# Designing a minibinder for [Formate-C-acetyltransferase]-activating enzyme

The target is [Formate-C-acetyltransferase]-activating enzyme from Eubacteriales Family XII. Incertae Sedis, possibly just one domain of it.

Target sequence: MAIRYKSIENERMEDAPFVGALICAHSCAIGCKGCFNQDLKKMPSEVNTASKIVELVLEDPFNKGLILGGLEWSEQPEELIELVQAATQKNLPVIIFTGHTLEAFYEKVPRIKKIEGEIYIKYGGYNEALLEPSKVVYGVKLATSNQGIVLLKATG

Starting binder: NARERRRRRLLARLLSIRERFLARFGRPSSLVEEMLERVENGDYLVDRLIDIGEYALDEYLARREAAQ

Structure prediction before any mutation:
Amino acid sequence: MAIRYKSIENERMEDAPFVGALICAHSCAIGCKGCFNQDLKKMPSEVNTASKIVELVLEDPFNKGLILGGLEWSEQPEELIELVQAATQKNLPVIIFTGHTLEAFYEKVPRIKKIEGEIYIKYGGYNEALLEPSKVVYGVKLATSNQGIVLLKATG
Amino acid sequence: NARERRRRRLLARLLSIRERFLARFGRPSSLVEEMLERVENGDYLVDRLIDIGEYALDEYLARREAAQ
């Protein structure tokens, strides 16, 4: 399957409970006020297979996992699932960013609960009115009080 | 003194990793640059990250040699 993404940024230290490569999604329809990723929406996208993307991540020895963020991966649910599967098959942890609530994310990407591996979901959209600068979960600083991180448990 | 010897050891290790990374990949490692800054500012809680980085770099280079 061809996976659309904006960019890969290696060796991100503060976005996950691990050092990882940030892979930015293709698009986002969420109109969050104060969103940091507005410039990404204008960039042309790249296309690769899941295995090629994982290979690119592993070409940097300091990347220890995948950070699936930037824009909104739940708008590409089949591509997201294939990328997460490729990563977990290589024993790489994954964190997925979403601007949706956790429940809305699960509705958009129901197959995510069936993947075995170390998978985190950082949920909740940035909301400038809810700034909470001291919030930290799994060693990751969260910006607003409506955000959280869960470690997904495989159910079988 | 023990604190200054530790600082010098951490810097020497990071500079070695930095040089090896630059030679192999043609670009700086943002991880290594951040760690250098932390050590220079007196944050020495980076020992484990340095150990992991050295091991990861050594393993990567060994794997590529074996594949030739």

Every structure and binding outcome here is a computed prediction, and nothing has been measured.

Round 1. Is Ser30→Pro in the binder likely to hurt the interaction with the target? Prediction: No, it should actually help. At the start of the binder's second helix, serine makes a backbone hydrogen bond to the target's Glu11. Proline gives up that bond and rests against Glu11 instead. Its rigid ring suits a helix's first turn and may steady this edge of the interface. The Pro30 design becomes the template, the best design so far and the base for further changes.

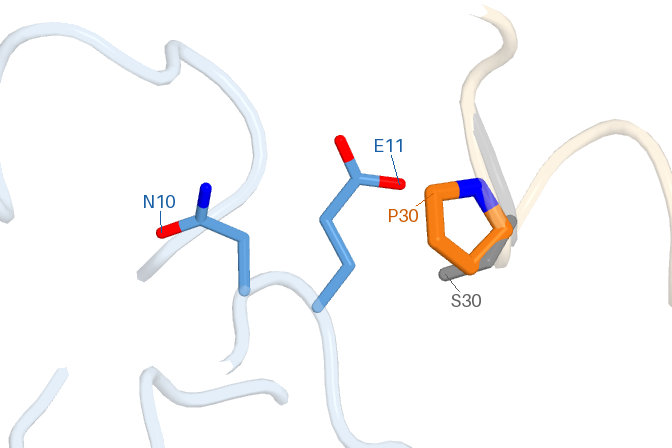
Ser30→Pro beside the target's Asn10 and Glu11, with the old side chain in gray, the new one in orange and target residues in blue. In every panel, a dashed line is a polar contact in that particular model; the discussion ignores those that don't recur across predictions.

Round 2. Can I order Pro30→Arg without worrying about losing binding? Prediction: No, binding likely drops. Arginine restores the backbone hydrogen bond to the target's Glu11 and also lies against that residue, but its positive charge finds no salt bridge. Both serine and arginine make the bond and both trail proline, so rigidity seems to be worth more here. Pro30 stays.

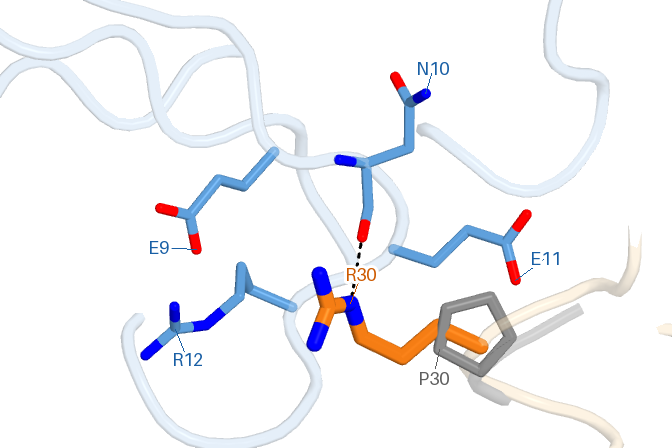
Pro30→Arg with target residues Glu9, Asn10, Glu11 and Arg12.

Round 3. Good or bad for binding: Ile17→Phe? Prediction: Very bad. Ile17, in the binder's first helix, only grazes the target's Phe62. With phenylalanine there, the binder cannot be placed on the target with confidence, so there are no new contacts to read. The ring may simply be too bulky for the space, and the template keeps isoleucine.

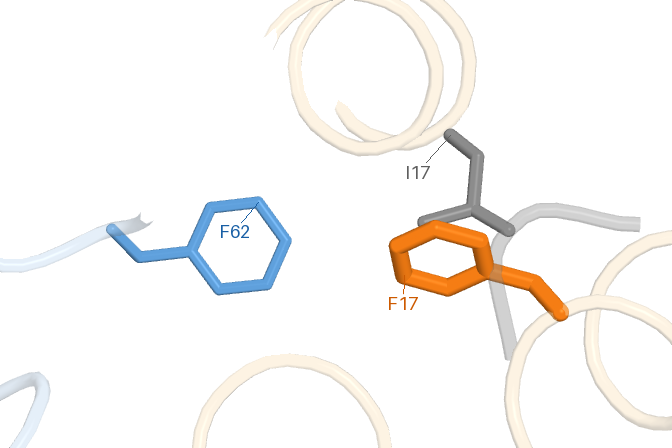
Ile17→Phe near the target's Phe62.

Round 4. Would the Gly53→Ile variant bind less well than the template? Prediction: No, it would bind far better. Glycine, in the binder's third helix, has no side chain and hardly reaches the target's Phe62, whereas isoleucine sits against the ring. Elsewhere, the binder's Ile17 closes in on Phe62, and its Arg38 and Leu49 meet the target's Met13. The binder's Phe21 loses touch with target Pro61, as does its Glu34 with Met13. Isoleucine probably fills a hydrophobic gap, and it may also firm up the helix. This is the new template.

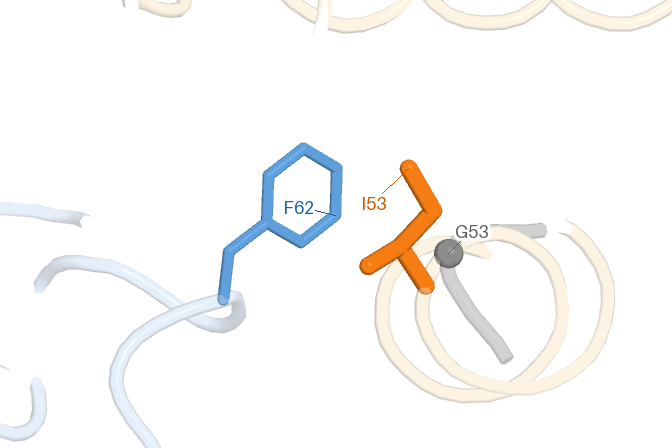
Gly53→Ile next to the target's Phe62.

Round 5. My budget only covers variants that improve binding, so does Tyr60→Leu qualify? Prediction: It doesn't; binding goes down. The binder's Tyr60, in the third helix, lies against the target's Pro61. Leucine keeps that contact, and the binder's Ala56 joins in. Aromatic rings stack well on proline, so leucine may offer a poorer surface even while touching the same partner. Tyr60 stays.

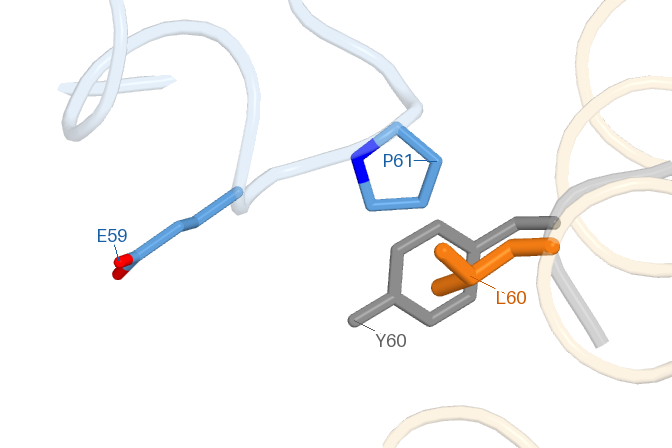
Tyr60→Leu with the target's Glu59 and Pro61.

Round 6. How is binding affected by Ile53→Pro? Prediction: Negatively, and by a lot. Proline still meets the target's Phe62, and the binder's Glu34 regains the target's Met13, so the contacts alone don't explain the drop. Unlike position 30, this site is in the middle of a helix, where proline breaks the backbone hydrogen bonding and probably causes a kink. Ile53 is kept.

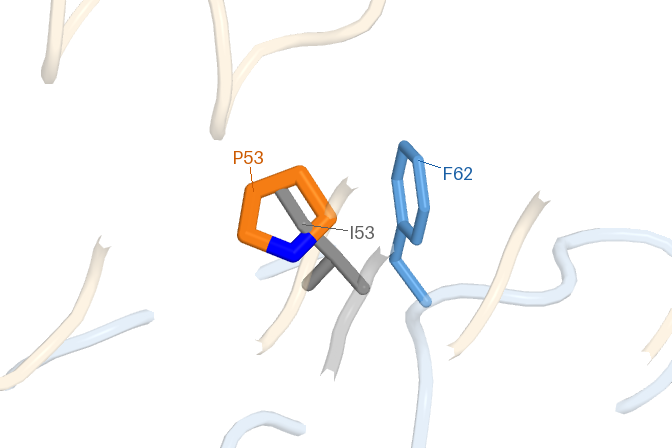
Ile53→Pro beside the target's Phe62.

Round 7. Could you tell me whether Phe21→Asn is likely to hurt the interaction? Prediction: Yes, it likely hurts it badly. Phe21 reaches from the binder's first helix to the target's Phe62, and the asparagine variant has no reliable bound arrangement. A small polar amide is presumably a poor substitute for a large ring in this oily cluster. The template is unchanged.

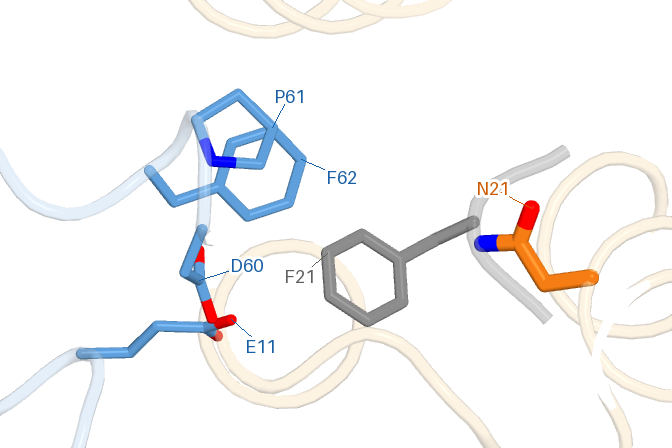
Phe21→Asn, laid onto the earlier design's pose, with the target's Glu11, Asp60, Pro61 and Phe62.

Round 8. Is Arg5→Ala safe to order if I don't want to lose binding? Prediction: Yes, binding should hold steady. Neither side chain makes lasting contact with the target from this spot early in the first helix, which likely explains why the lost charge goes unnoticed. With nothing gained, the template keeps Arg5.

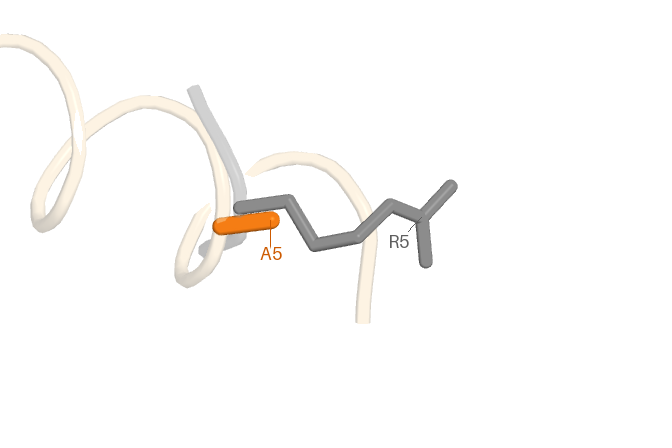
Arg5→Ala, with no target residue close enough to draw.

Round 9. Is Glu65→Ala good or bad for binding? Prediction: Neither good nor bad. Position 65 is near the end of the binder's third helix and has no consistent partner on the target before or after. Both residues are comfortable in a helix, so there is probably little to disturb. Glu65 remains.

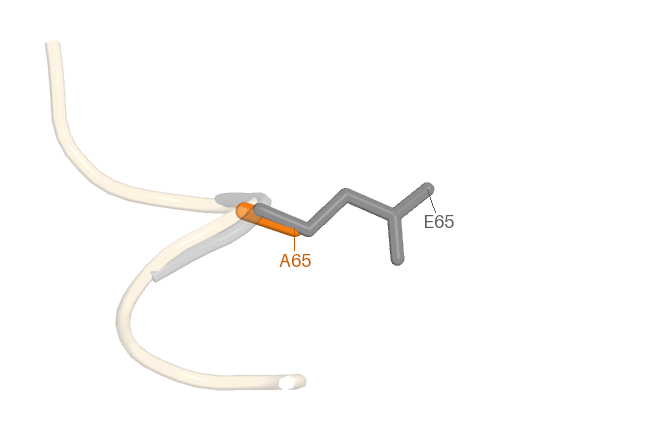
Glu65→Ala, with no target residue within drawing range.

Round 10. Would a variant with Arg27→Lys, Val32→Phe and Tyr60→Phe bind less well than the template? Prediction: Yes, far less well. In the template, the loop residue Arg27 forms a salt bridge with the target's Asp60. Val32 brushes the target's Glu11 and Phe62, while Tyr60 covers its Pro61. The variant yields no trustworthy complex. Lysine might bridge less well, or a ring at 32 might crowd the interface, but the three changes can't be separated. None is kept.

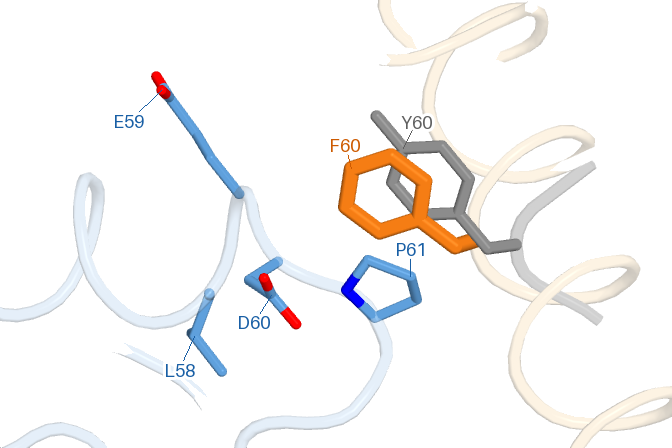
Tyr60→Phe, one of this round's changes, with the target's Leu58, Glu59, Asp60 and Pro61.

Round 11. If I can only pay for improvements, does the combination of Phe25→Leu, Arg38→Met and Tyr60→Phe qualify? Prediction: It doesn't; binding is about flat. Leu25, in the first helix, still touches the target's Pro61, and Phe60 touches both its Pro61 and Glu59. Met38, in the second helix, loses arginine's salt bridge to target Glu14 and only skims target Met13. The binder's Phe21 picks up Pro61, and at Met13 its Glu34 arrives as Leu49 leaves. Gains and losses may cancel. Since Phe60 is tolerated in this company, suspicion in round 10 leans toward the other two changes. The template stands.

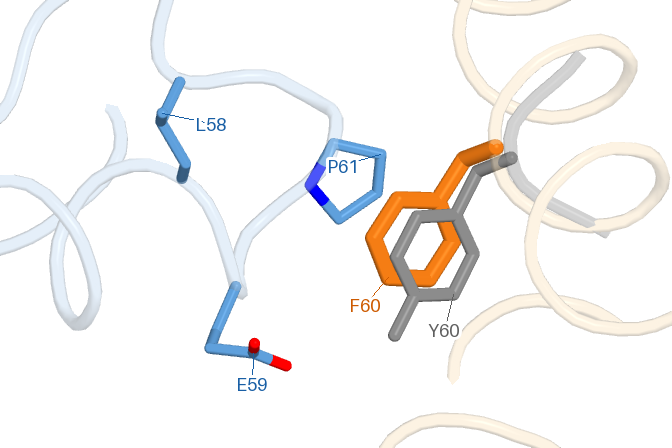
Tyr60→Phe from this combination, shown with the target's Leu58, Glu59 and Pro61.

Round 12. What does Leu57→Tyr do to binding? Prediction: It weakens it. Leu57, in the third helix, presses on the target's Phe62, and tyrosine extends to the target's Pro61 as well. The binder's Phe21, Val32 and Glu34 gain contacts too. However, its Ile17, Leu31 and Arg38 come away from the target's Phe62, Val19 and Met13, respectively. The larger ring seems to shift the binder out of a better fit, so Leu57 stays.

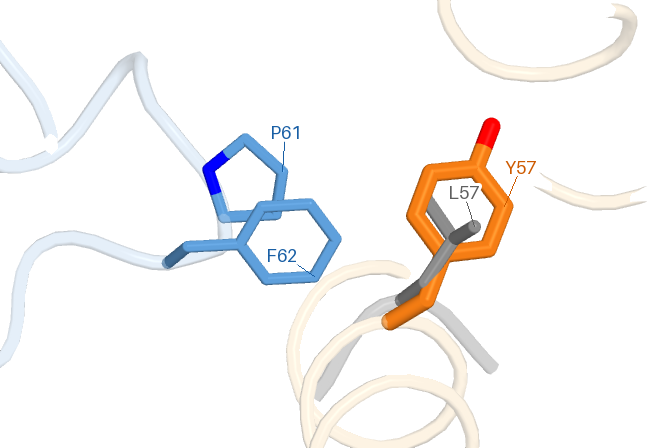
Leu57→Tyr with the target's Pro61 and Phe62.

Round 13. Should I expect Leu31→Trp to hurt the interaction? Prediction: Yes, it likely does. Leu31, in the second helix, nestles among the target's Glu11, Met13, Val19 and Phe62, and its backbone hydrogen-bonds to Glu11. Tryptophan keeps that bond and the three hydrophobic partners but no longer rests on Glu11. The binder's Ile17 loses Phe62, and its Arg38 loses both Met13 and the salt bridge to target Glu14. New contacts from the binder's Phe21 and Glu34 apparently don't compensate. Tryptophan is probably too big, and Leu31 is retained.

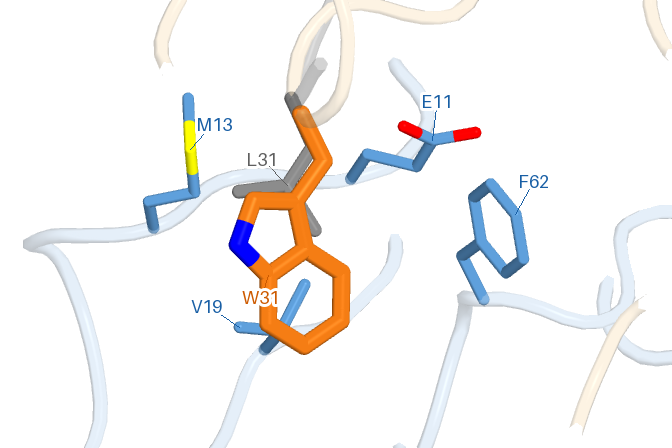
Leu31→Trp among the target's Glu11, Met13, Val19 and Phe62.

Round 14. Can I order Leu31→Gln without putting binding at risk? Prediction: No, binding likely drops sharply. Glutamine adds a second hydrogen bond to the target's Glu11 and still reaches its Met13 and Val19, but lets go of its Phe62. The binder's Ile17 and Arg38 lose the same contacts as with tryptophan. The extra bond seems poor payment for putting a polar group in a hydrophobic patch. Together, the two variants suggest that this site needs both leucine's size and its nonpolar character, and leucine stays.

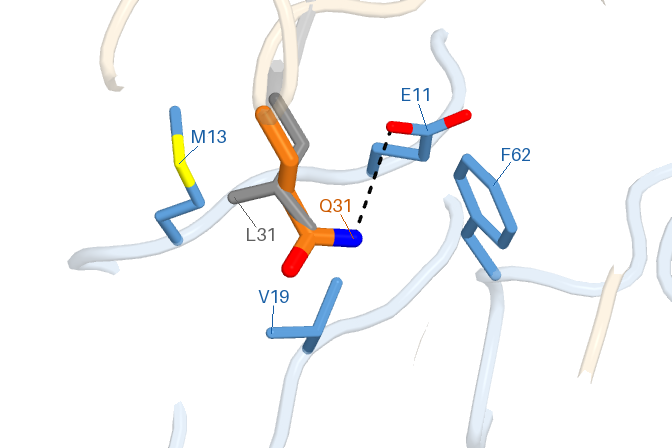
Leu31→Gln with the target's Glu11, Met13, Val19 and Phe62.

Round 15. Good or bad for binding: Leu61→Ile? Prediction: Neither. Although it is next in sequence to the binder's Tyr60, position 61 has no stable contact with the target as either residue. Swapping similar hydrophobic side chains here seems to matter little, and the template keeps Leu61.

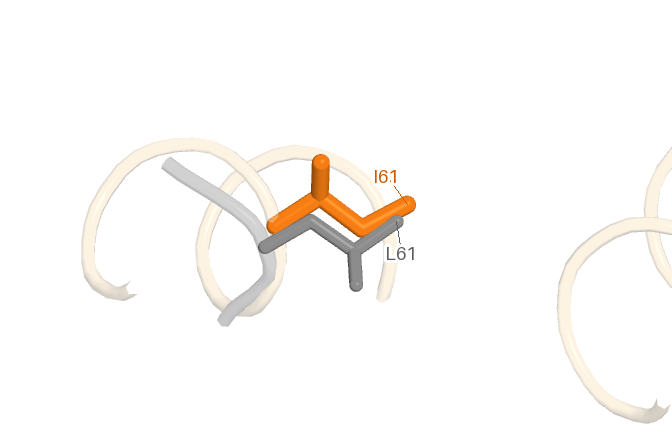
Leu61→Ile, with no target residue near enough to show.

Round 16. Would a variant carrying Leu22→Arg, Glu34→Gln and Tyr55→Lys bind less well than the template? Prediction: No, it would bind better. Positions 22 and 55, in the first and third helices, have no regular contact with the target before or after. In the second helix, Gln34 settles against the target's Met13, which Glu34 only grazed. All three changes make the binder more positive, which may suit a site bearing the target's Glu11, Glu14, Glu59 and Asp60. No single change can be credited, and all three enter the template.

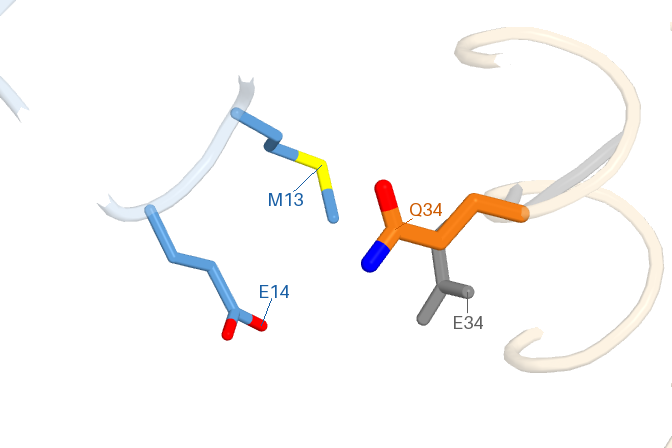
Glu34→Gln beside the target's Met13 and Glu14.

Round 17. On a budget reserved for better binders, does Leu31→Lys with Met35→Ile and Tyr60→Leu qualify? Prediction: It doesn't; binding goes down steeply. In the template, Leu31 fills the patch around the target's Met13, Val19 and Phe62. Met35 lightly touches Met13, and Tyr60 rests on target Pro61. The variant has no dependable position on the target. A charge at 31 is a plausible culprit given the glutamine result, but Leu60 is also unfavorable alone and Ile35 is untested by itself. All three are dropped.

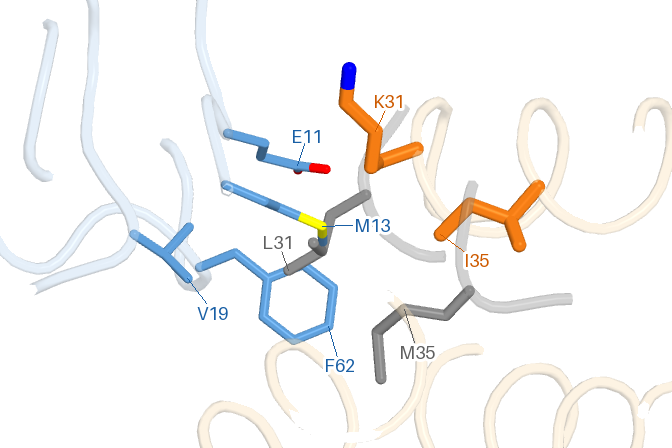
Leu31→Lys and Met35→Ile with the target's Glu11, Met13, Val19 and Phe62.

Round 18. How is binding affected by Arg6→Gln? Prediction: It isn't, really. Like its neighbor at position 5, this first-helix residue has no lasting hold on the target in either form. If positive charge helps, its location probably matters. Arg6 stays.

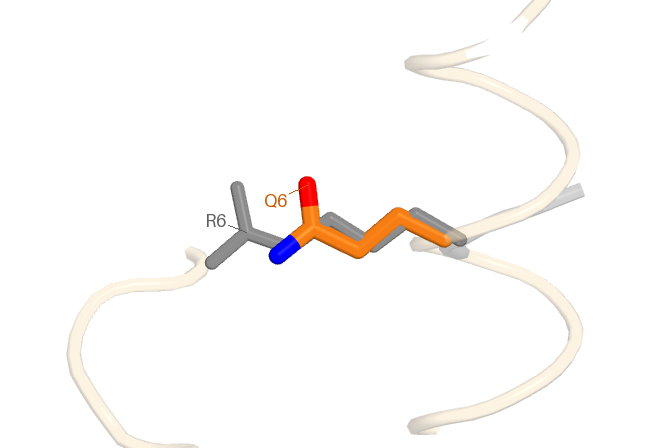
Arg6→Gln, with no target residue close enough to appear.

Round 19. Are Pro30→Ser, Gln34→Glu and Ile53→Gly together likely to hurt the interaction? Prediction: Yes, and considerably. All three restore starting residues. Ser30 regains its backbone bond to the target's Glu11, Glu34 stays against the target's Met13, and Gly53 scarcely reaches the target's Phe62. The binder's Val32 and Ala56 meet Phe62 and its Phe21 meets target Pro61, while its Leu49 leaves Met13. The loss agrees with rounds 1 and 4, though it can't be divided among the changes. The template is kept.

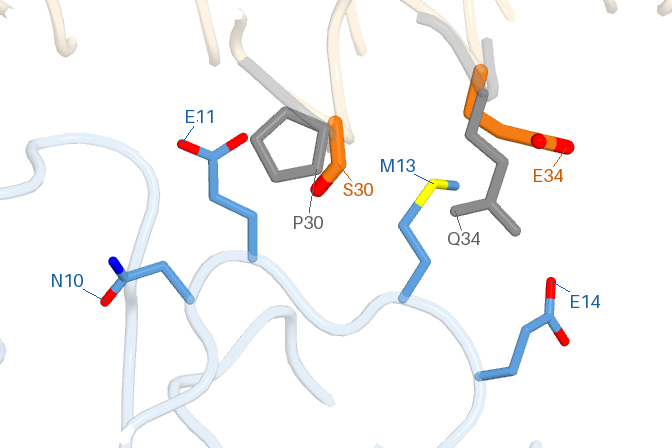
Pro30→Ser and Gln34→Glu with the target's Asn10, Glu11, Met13 and Glu14.

The best design overall comes from round 16 and carries Leu22→Arg, Ser30→Pro, Glu34→Gln, Gly53→Ile and Tyr55→Lys. It is predicted to bind far better than the starting binder, with a confidently modelled interface.

Final binder: NARERRRRRLLARLLSIRERFRARFGRPSPLVEQMLERVENGDYLVDRLIDIIEKALDEYLARREAAQ

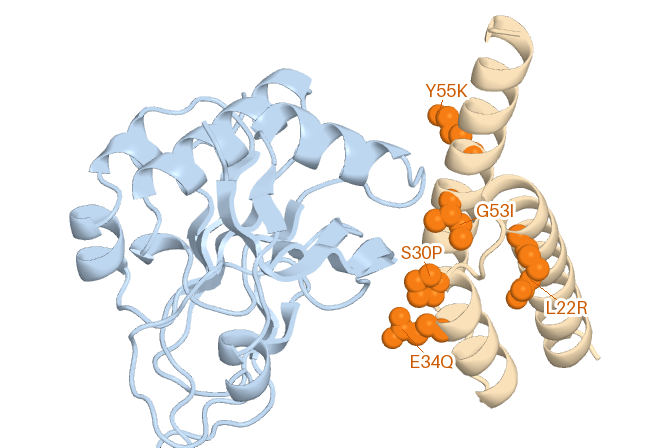
The whole final complex, with the target in pale blue, the binder in pale orange and side chains that differ from the start as orange spheres.

So what does this target want? Above all, the predictions favor a well-fitted hydrophobic collar around its Phe62, built from the binder's Ile17, Phe21, Leu31, Ile53 and Leu57. Leu31 also reaches the target's Val19 and joins the binder's Gln34, Arg38 and Leu49 on target Met13. The target's Pro61 is covered by the binder's Phe25 and Tyr60, with an aromatic ring apparently preferred at 60.

Around that core, the predictions favor proline at binder position 30 and a more positive surface facing the acidic rim. The binder's Arg27 bridges to target Glu11 and Asp60, and its Ser29 hydrogen-bonds to Glu11. Its Arg38 pairs with target Glu14, although that bridge can be lost in one combination without a net predicted cost.

The predictions argue against bigger rings at binder positions 17, 31 and 57, polar side chains at 21 and 31, and glycine or proline at 53. The changes tried at 5, 6, 61 and 65, which sit off the interface, make little predicted difference.